# Shaping a minibinder for PhoP

How does a small helical protein hold on to a surface crowded with charge? At this site, lysines and an arginine lie among acidic groups, aromatic rings and small hydrophobic side chains. Any polar group that a binder covers gives up water, so each contact has a cost to repay.

Our target is the alkaline phosphatase synthesis transcriptional regulatory protein PhoP from Lachnospiraceae, possibly just one domain of it: MGLWGLWLKIKRNTDSEAILYYKDLKIDYEKKRVWLKEKEIKLTPKEWKLLELLSRNKGRIITKDVLLNQVWDIDGKYVEEHAVTVSINRLRKKIEKNTEYIYIKNIFGLGYTFGE

We start from this 93-residue minibinder: DLEREARDAHVFLLDSPDDLPEASDPEFRRLLRRFRRLARERRGEPKAEILRRAFREMPGLLYYLKKYREPLRELYGPEDYDAYMSVIMRVIQ

Structure prediction before any mutation:
């Protein structure tokens, strides 16, 4: 495999890691865009960061404290965990409205997870 | 419960300076950042009281929330944005 094959392999891996196809969702991490059943969903910057963090860690439980610290910058010192709840609920309403799937689950006492 | 609903509207206002379109009036972003400072200084107080004080001290904030109604409804979802505004209007009477 020559240099041309290496370039193709690098390009393909970048494209694969840049886009997640999961059930009815298409998530483009490079362009920070998301579609549900071919309809683009407009997210706030915080909703995007929440989706990115959760979907990149599909199947893992992420606590509210981790979400708060990773998504709510230095301002997290005065921001309550309720902000995570509000933003997650808004995100879920957007990506779960016209689909049979539930993408984000609250794991009682632990946090949130992406995926079934 | 008014205080529970006020907590959601409070979060909306805290987050919104970061969410405004680039073309939005800079005065709107300045007022939202001033809200953020007021909320920080009064952390621990009931959220309904923080909202009431903020809109009394910054009457322009309500003007801009109404002016940018359509882009904000698109961004946050019509149902959620309308709920935040309903709580705000009830708090400031």
């Amino acid at each position: 495999m020559g240099l041309w094959g290496l370039w193709l392999k690098i390009k393909r891996n970048t494209d694969s890691e840049a886009i997640l196809y999961y059930k009815d969702l298409k998530i483009d991490y490079e362009k920070k865009r998301v579609w549900l059943k071919e309809k683009e969903i407009k997210l706030t910057p915080k909703e995007w960061k929440l989706l990115e963090l959760l979907s990149r860690n599909k199947g893992r439980i992420i606590t509210k404290d981790v979400l708060l610290n990773q998504v709510w910058d230095i301002d997290g010192k005065y921001v309550e965990e309720h902000a995570v709840t509000v933003s997650i609920n808004r995100l879920r309403k957007k990506i779960e409205k016209n689909t049979e799937y539930i993408y984000i689950k609250n794991i009682f006492g632990l946090g949130y997870t992406f995926g079934e | 419960d008014l205080e529970r609903e006020a907590r959601d509207a409070h979060v909306f206002l805290l987050d919104s300076p970061d969410d405004l379109p680039e073309a939005s009036d800079p005065e709107f972003r300045r007022l939202l950042r001033r809200f953020r400072r007021l909320a920080r200084e009064r952390r621990g107080e009931p959220k309904a009281e923080i909202l009431r004080r903020a809109f009394r001290e910054m009457p322009g904030l309500l003007y801009y929330l109404k002016k940018y109604r359509e882009p904000l409804r698109e961004l946050y979802g019509p149902e959620d944005y309308d709920a935040y505004m309903s709580v705000i209007m009830r708090v400031i009477q």

Every structure and outcome here is a computed prediction, with no experimental check behind it. Each design makes one edit to the running best, which at first is the starting sequence.

## The binder's loops and the target's basic side chains

We begin with R43->K, in the loop after the binder's helix 2, and the design ranks about the same. The arginine hydrogen-bonds to the backbone of target K77 and rests against target Y78. Lysine keeps the hydrogen bond but gives up the ring contact, apparently at little cost.

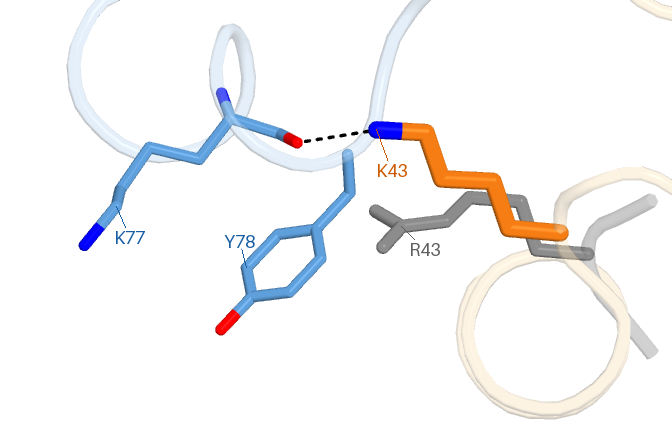
R43->K beside target K77 and Y78, with the old side chain in gray, the new one in orange and target residues in blue. Here and below, any dashes link polar atoms that lie close in one sampled model; some don't hold up in repeat predictions, and the text doesn't count them.

In helix 5, D80->N is predicted to be tolerated, with no real gain. The aspartate lies against target R90 and forms a salt bridge with target K93; neutral asparagine keeps only the R90 contact. Other changes may compensate: binder D15 and D19 gain salt bridges to target R90 and K46, respectively, although binder D8 loses its hydrogen bond to target H82.

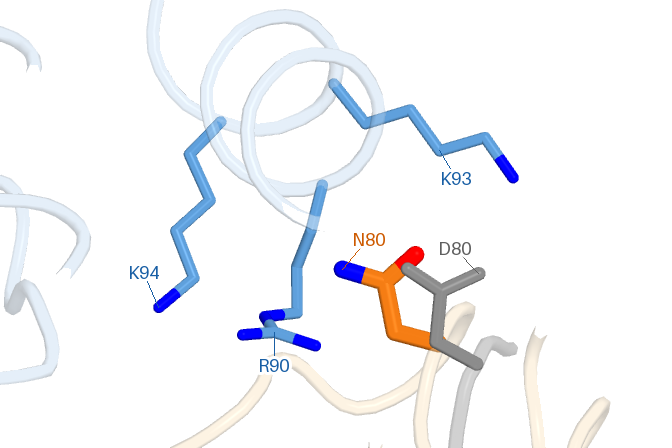
D80->N with target R90, K93 and K94.

With Y76->E, in helix 4, the modelled interface deteriorates. The tyrosine fits against target T44 and R90. A glutamate might seem a natural partner for that arginine, but this design has no reliable placement on the target. I infer that the ring's broad surface offers something a negative charge cannot replace.

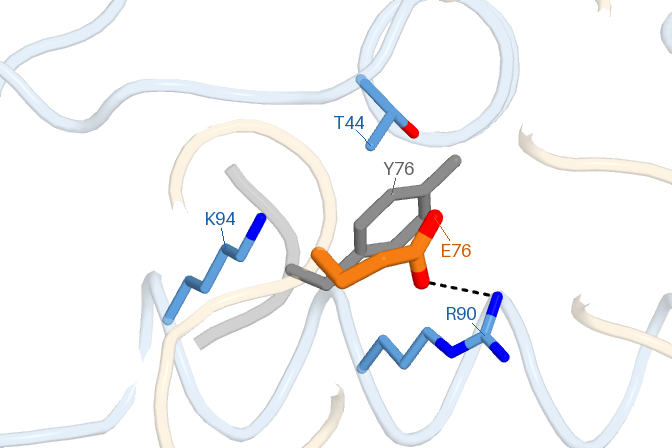
Y76->E with target T44, R90 and K94.

Back in the loop, R43->P leaves the ranking essentially unchanged. Proline cannot donate the hydrogen bond to the target's K77 backbone, and it makes no lasting contact with Y78 or any other target residue. The starting design seems able to do without these interactions.

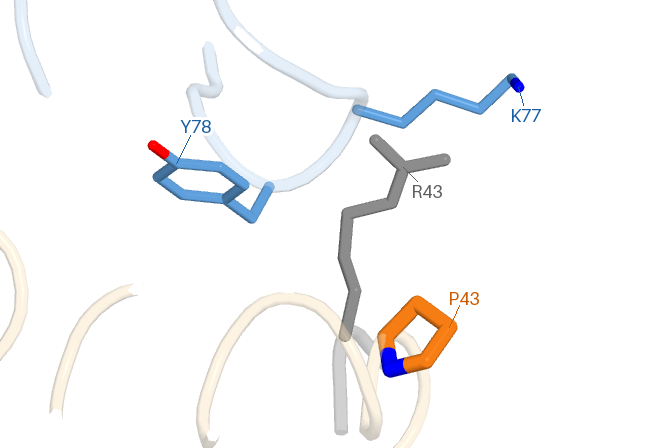
R43->P near target K77 and Y78.

R43->V likewise comes out level by the score. Valine still touches target Y78 but has no donor for the K77 backbone, and binder D80 loses its contact with target R90. So we have seen either of the arginine's interactions go, or both, with little effect.

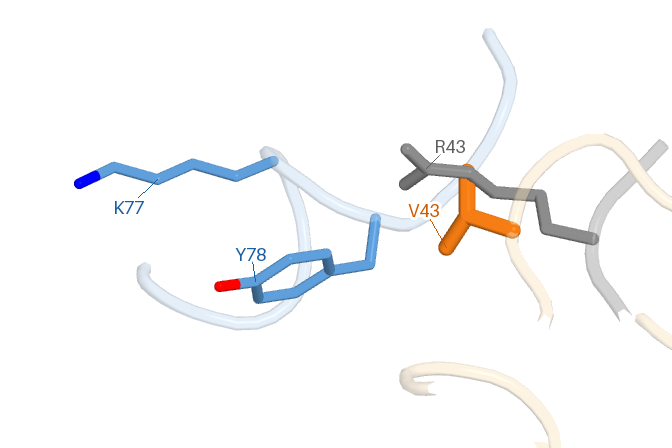
R43->V beside target K77 and Y78.

## Around the target's Y78

K47->R, in helix 3, is predicted to make little difference to binding. Both side chains form a salt bridge with target E80, so the local chemistry is preserved. Small changes elsewhere, including a new salt bridge from binder D18 to target K77, add up to no advantage.

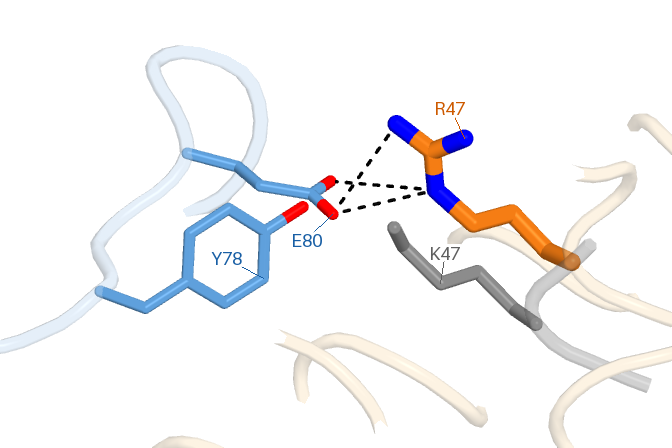
K47->R with target Y78 and E80.

The design with R40->Y, in helix 2, ranks alongside the running best. Tyrosine leans on target Y78 as the arginine does, but the binder shifts its position. Binder D15 gains polar contacts with target S87 and R90, while binder D18 approaches the like-charged target D73 and binder D8 loses target H82. These changes may cancel. The starting sequence remains the running best.

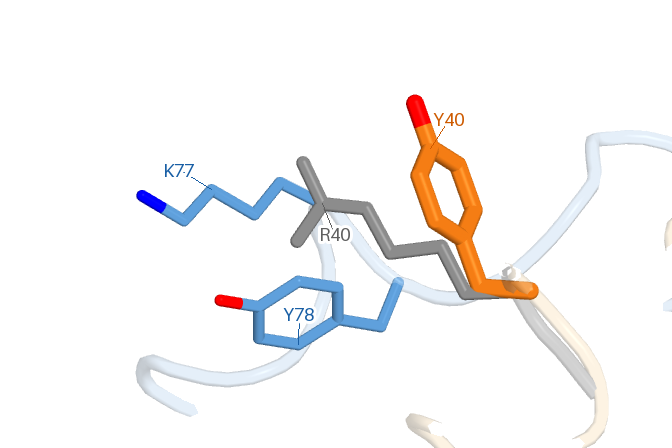
R40->Y near target K77 and Y78, with the old binder laid onto the new pose.

Now take L14->Y, in helix 1, which is predicted to boost binding. The leucine has no consistent partner on the target. Tyrosine reaches target D75 and V79, lying against both and hydrogen-bonding to D75. A ring tipped with a hydroxyl plausibly suits a patch where a hydrophobic side chain neighbors an acid. We carry Y14 forward in the new running best.

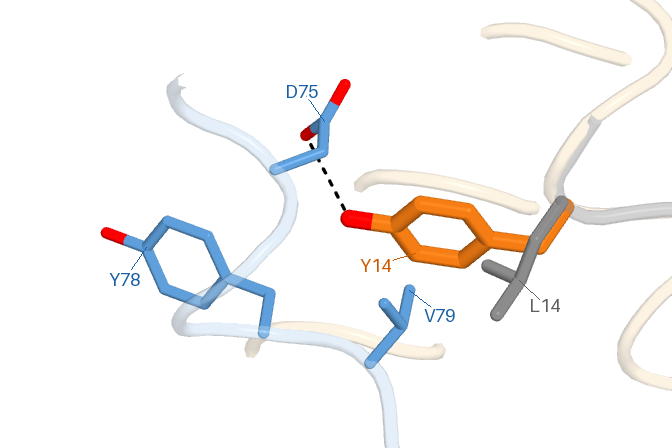
L14->Y with target D75, Y78 and V79.

## Polar contacts across the site

D80->L ranks far worse. Leucine touches target R90 and K93, as the aspartate does in the running best, but the K93 salt bridge goes, and so does the hydrogen bond from binder Y84 to R90. Since asparagine is tolerated in the starting design, lost charge alone is an incomplete explanation. More likely, a wholly nonpolar group sits poorly among these charged side chains.

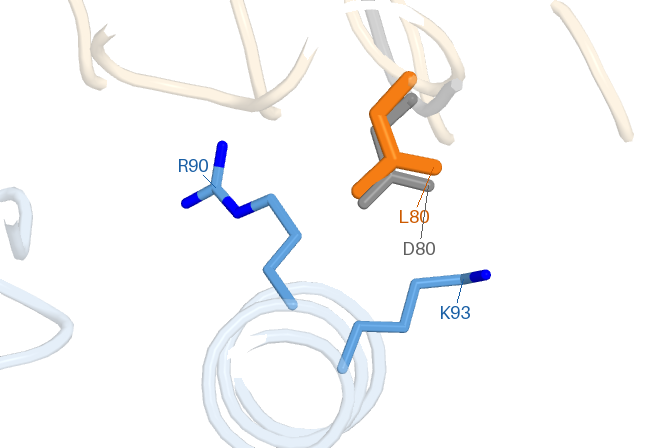
D80->L beside target R90 and K93.

In helix 1, D15->W is predicted to be severely damaging. The aspartate nestles against target K46 and accepts a hydrogen bond from target W72. With tryptophan there, the binder's position becomes uncertain, so we cannot trust any new contacts. Both the added bulk and the missing acceptor are possible causes.

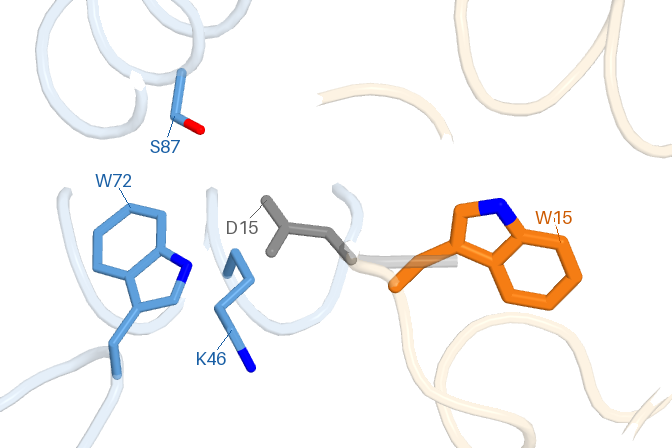
D15->W with target K46, W72 and S87.

R43->F is greatly inferior by the score. Phenylalanine cannot supply the arginine's hydrogen bond to the target's K77 backbone, and no convincing arrangement of the complex emerges. Yet proline and valine lack that bond too, so the contacts do not explain the drop. The bulky ring may be responsible, or the context may matter, since this design also carries Y14.

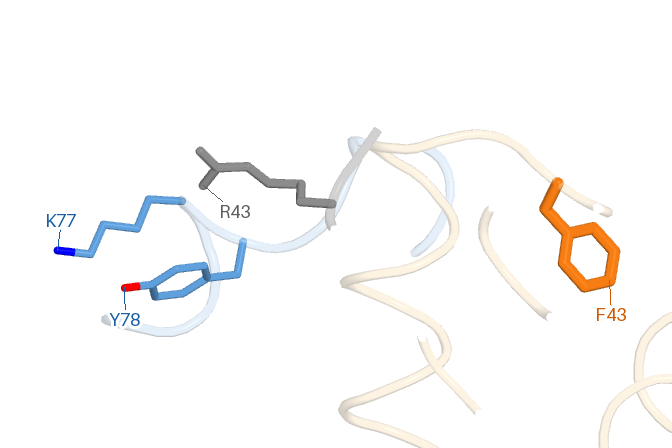
R43->F near target K77 and Y78, with the variant laid onto the earlier design's pose.

D15->L is predicted to diminish binding sharply. Once more, replacing the aspartate that meets target K46 and W72 leaves the docking unresolved. Leucine is much smaller than tryptophan, so bulk alone is a weak explanation. Both replacements remove a compact, negatively charged acceptor, which is probably what this spot favors.

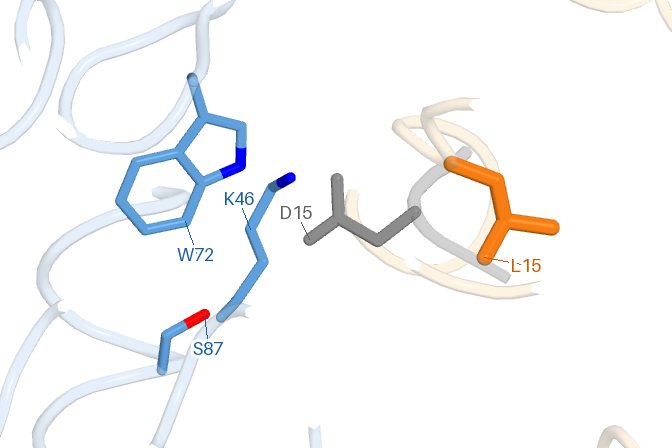
D15->L with target K46, W72 and S87.

Moving to helix 2, R36->Y ranks worse. The arginine forms a salt bridge with target D75, though it also lies near the positive target K46. Tyrosine hydrogen-bonds to D75 instead, but binder Y14 loses its contacts with that residue, and binder R43 loses its bond to the target's K77 backbone. The new tyrosine may be competing with Y14 for a partner. The running best still has L14->Y as its only edit.

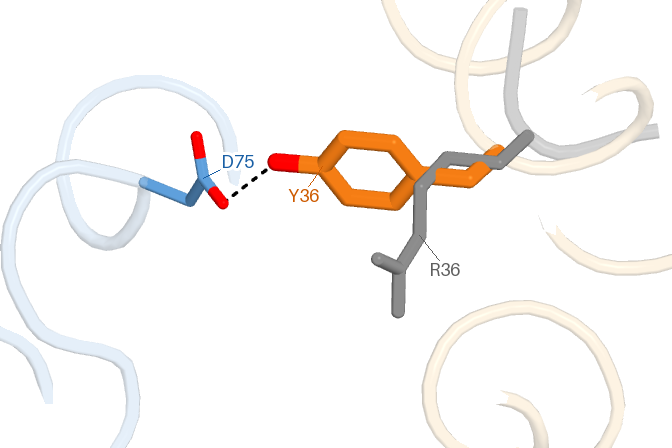
R36->Y beside target D75.

## The loop after helix 4

With G77->L, in the binder loop between helices 4 and 5, the modelled interface improves. Glycine makes no regular contact here, whereas leucine settles against target R90, K93 and K94. Those residues have long hydrocarbon stems beneath their charged tips, which probably provide a surface for it. Binder L75 also gains contact with target K42, while binder D80 loses R90. This design becomes the running best.

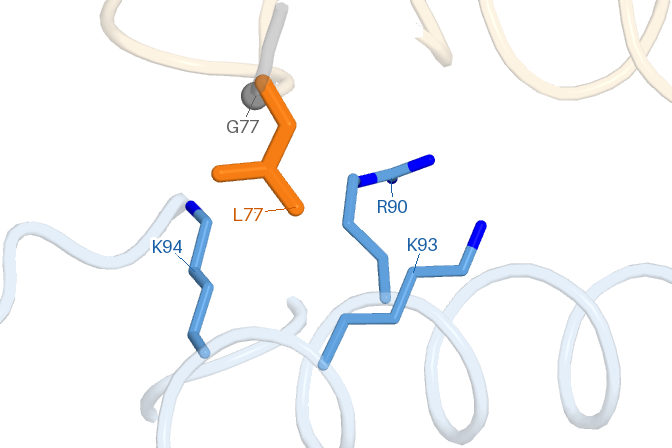
G77->L with target R90, K93 and K94.

At the same position, L77->W ranks much worse. Tryptophan gives up the leucine's contacts with target R90, K93 and K94 and touches target K97 instead. The large, rigid ring apparently cannot fit where the leucine does, so more hydrophobic surface is no help in itself. We keep the leucine.

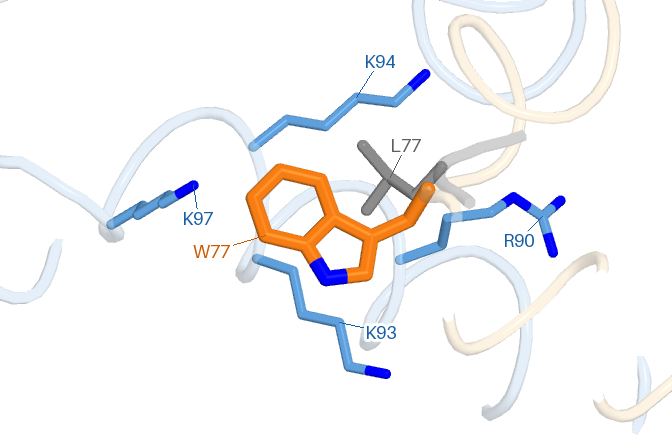
L77->W with target R90, K93, K94 and K97.

## Helix 1 opposite the target's Y78 and V79

H10->Y is predicted to be advantageous. The histidine has no stable target contact, but tyrosine hydrogen-bonds to the backbone of target Y78 and lies against Y78 and V79. Binder Y14, a helical turn away, now touches Y78 too, and binder R43 adds a close contact with target K77.

There are losses: the salt bridges from binder R7 to target E80 and from binder R36 to target D75, and the contact of binder V11 with target V86. The paired rings seem to outweigh them, and we keep the edit.

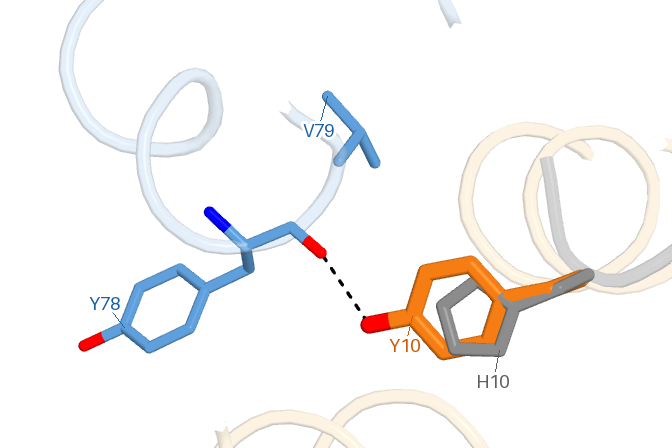
H10->Y with target Y78 and V79.

## What this surface asks of a binder

The best design overall combines L14->Y, G77->L and H10->Y. It ranks far better than the start, and its interface is predicted with confidence.

Its sequence is: DLEREARDAYVFLYDSPDDLPEASDPEFRRLLRRFRRLARERRGEPKAEILRRAFREMPGLLYYLKKYREPLRELYLPEDYDAYMSVIMRVIQ

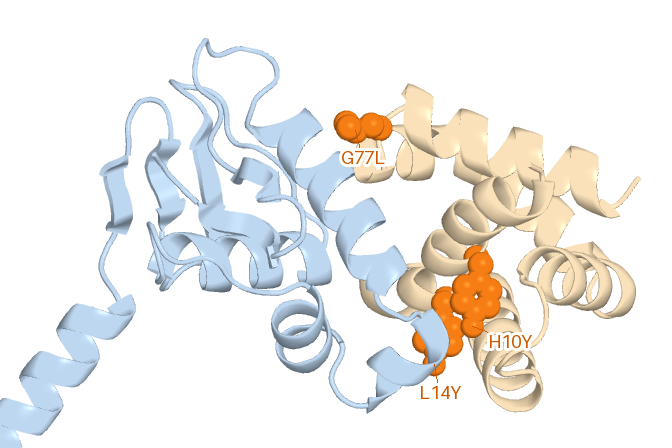
The final complex, with the target in pale blue, the binder in pale orange and side chains that differ from the start as orange spheres.

The predictions favor tyrosines at binder positions 10 and 14, with rings covering target Y78 and V79 and hydrogen bonds reaching the Y78 backbone and D75. They favor a medium-sized aliphatic side chain, leucine, at binder position 77 against target R90, K93 and K94. All of these fill positions that begin without a lasting contact.

Around them, the predictions favor keeping binder D15 as a small polar partner for target K46 and W72, and binder Y76 as an aromatic surface against target T44 and R90. Binder position 80, near target K93, appears to need polarity more than charge. Positions 40, 43 and 47 accept some substitutions in the starting design, without benefit.

The edits to avoid, by these predictions, are hydrophobic replacements for binder D15 or D80, glutamate in place of Y76, bulky rings at 43 or 77, and a tyrosine at 36 that may displace Y14 from target D75.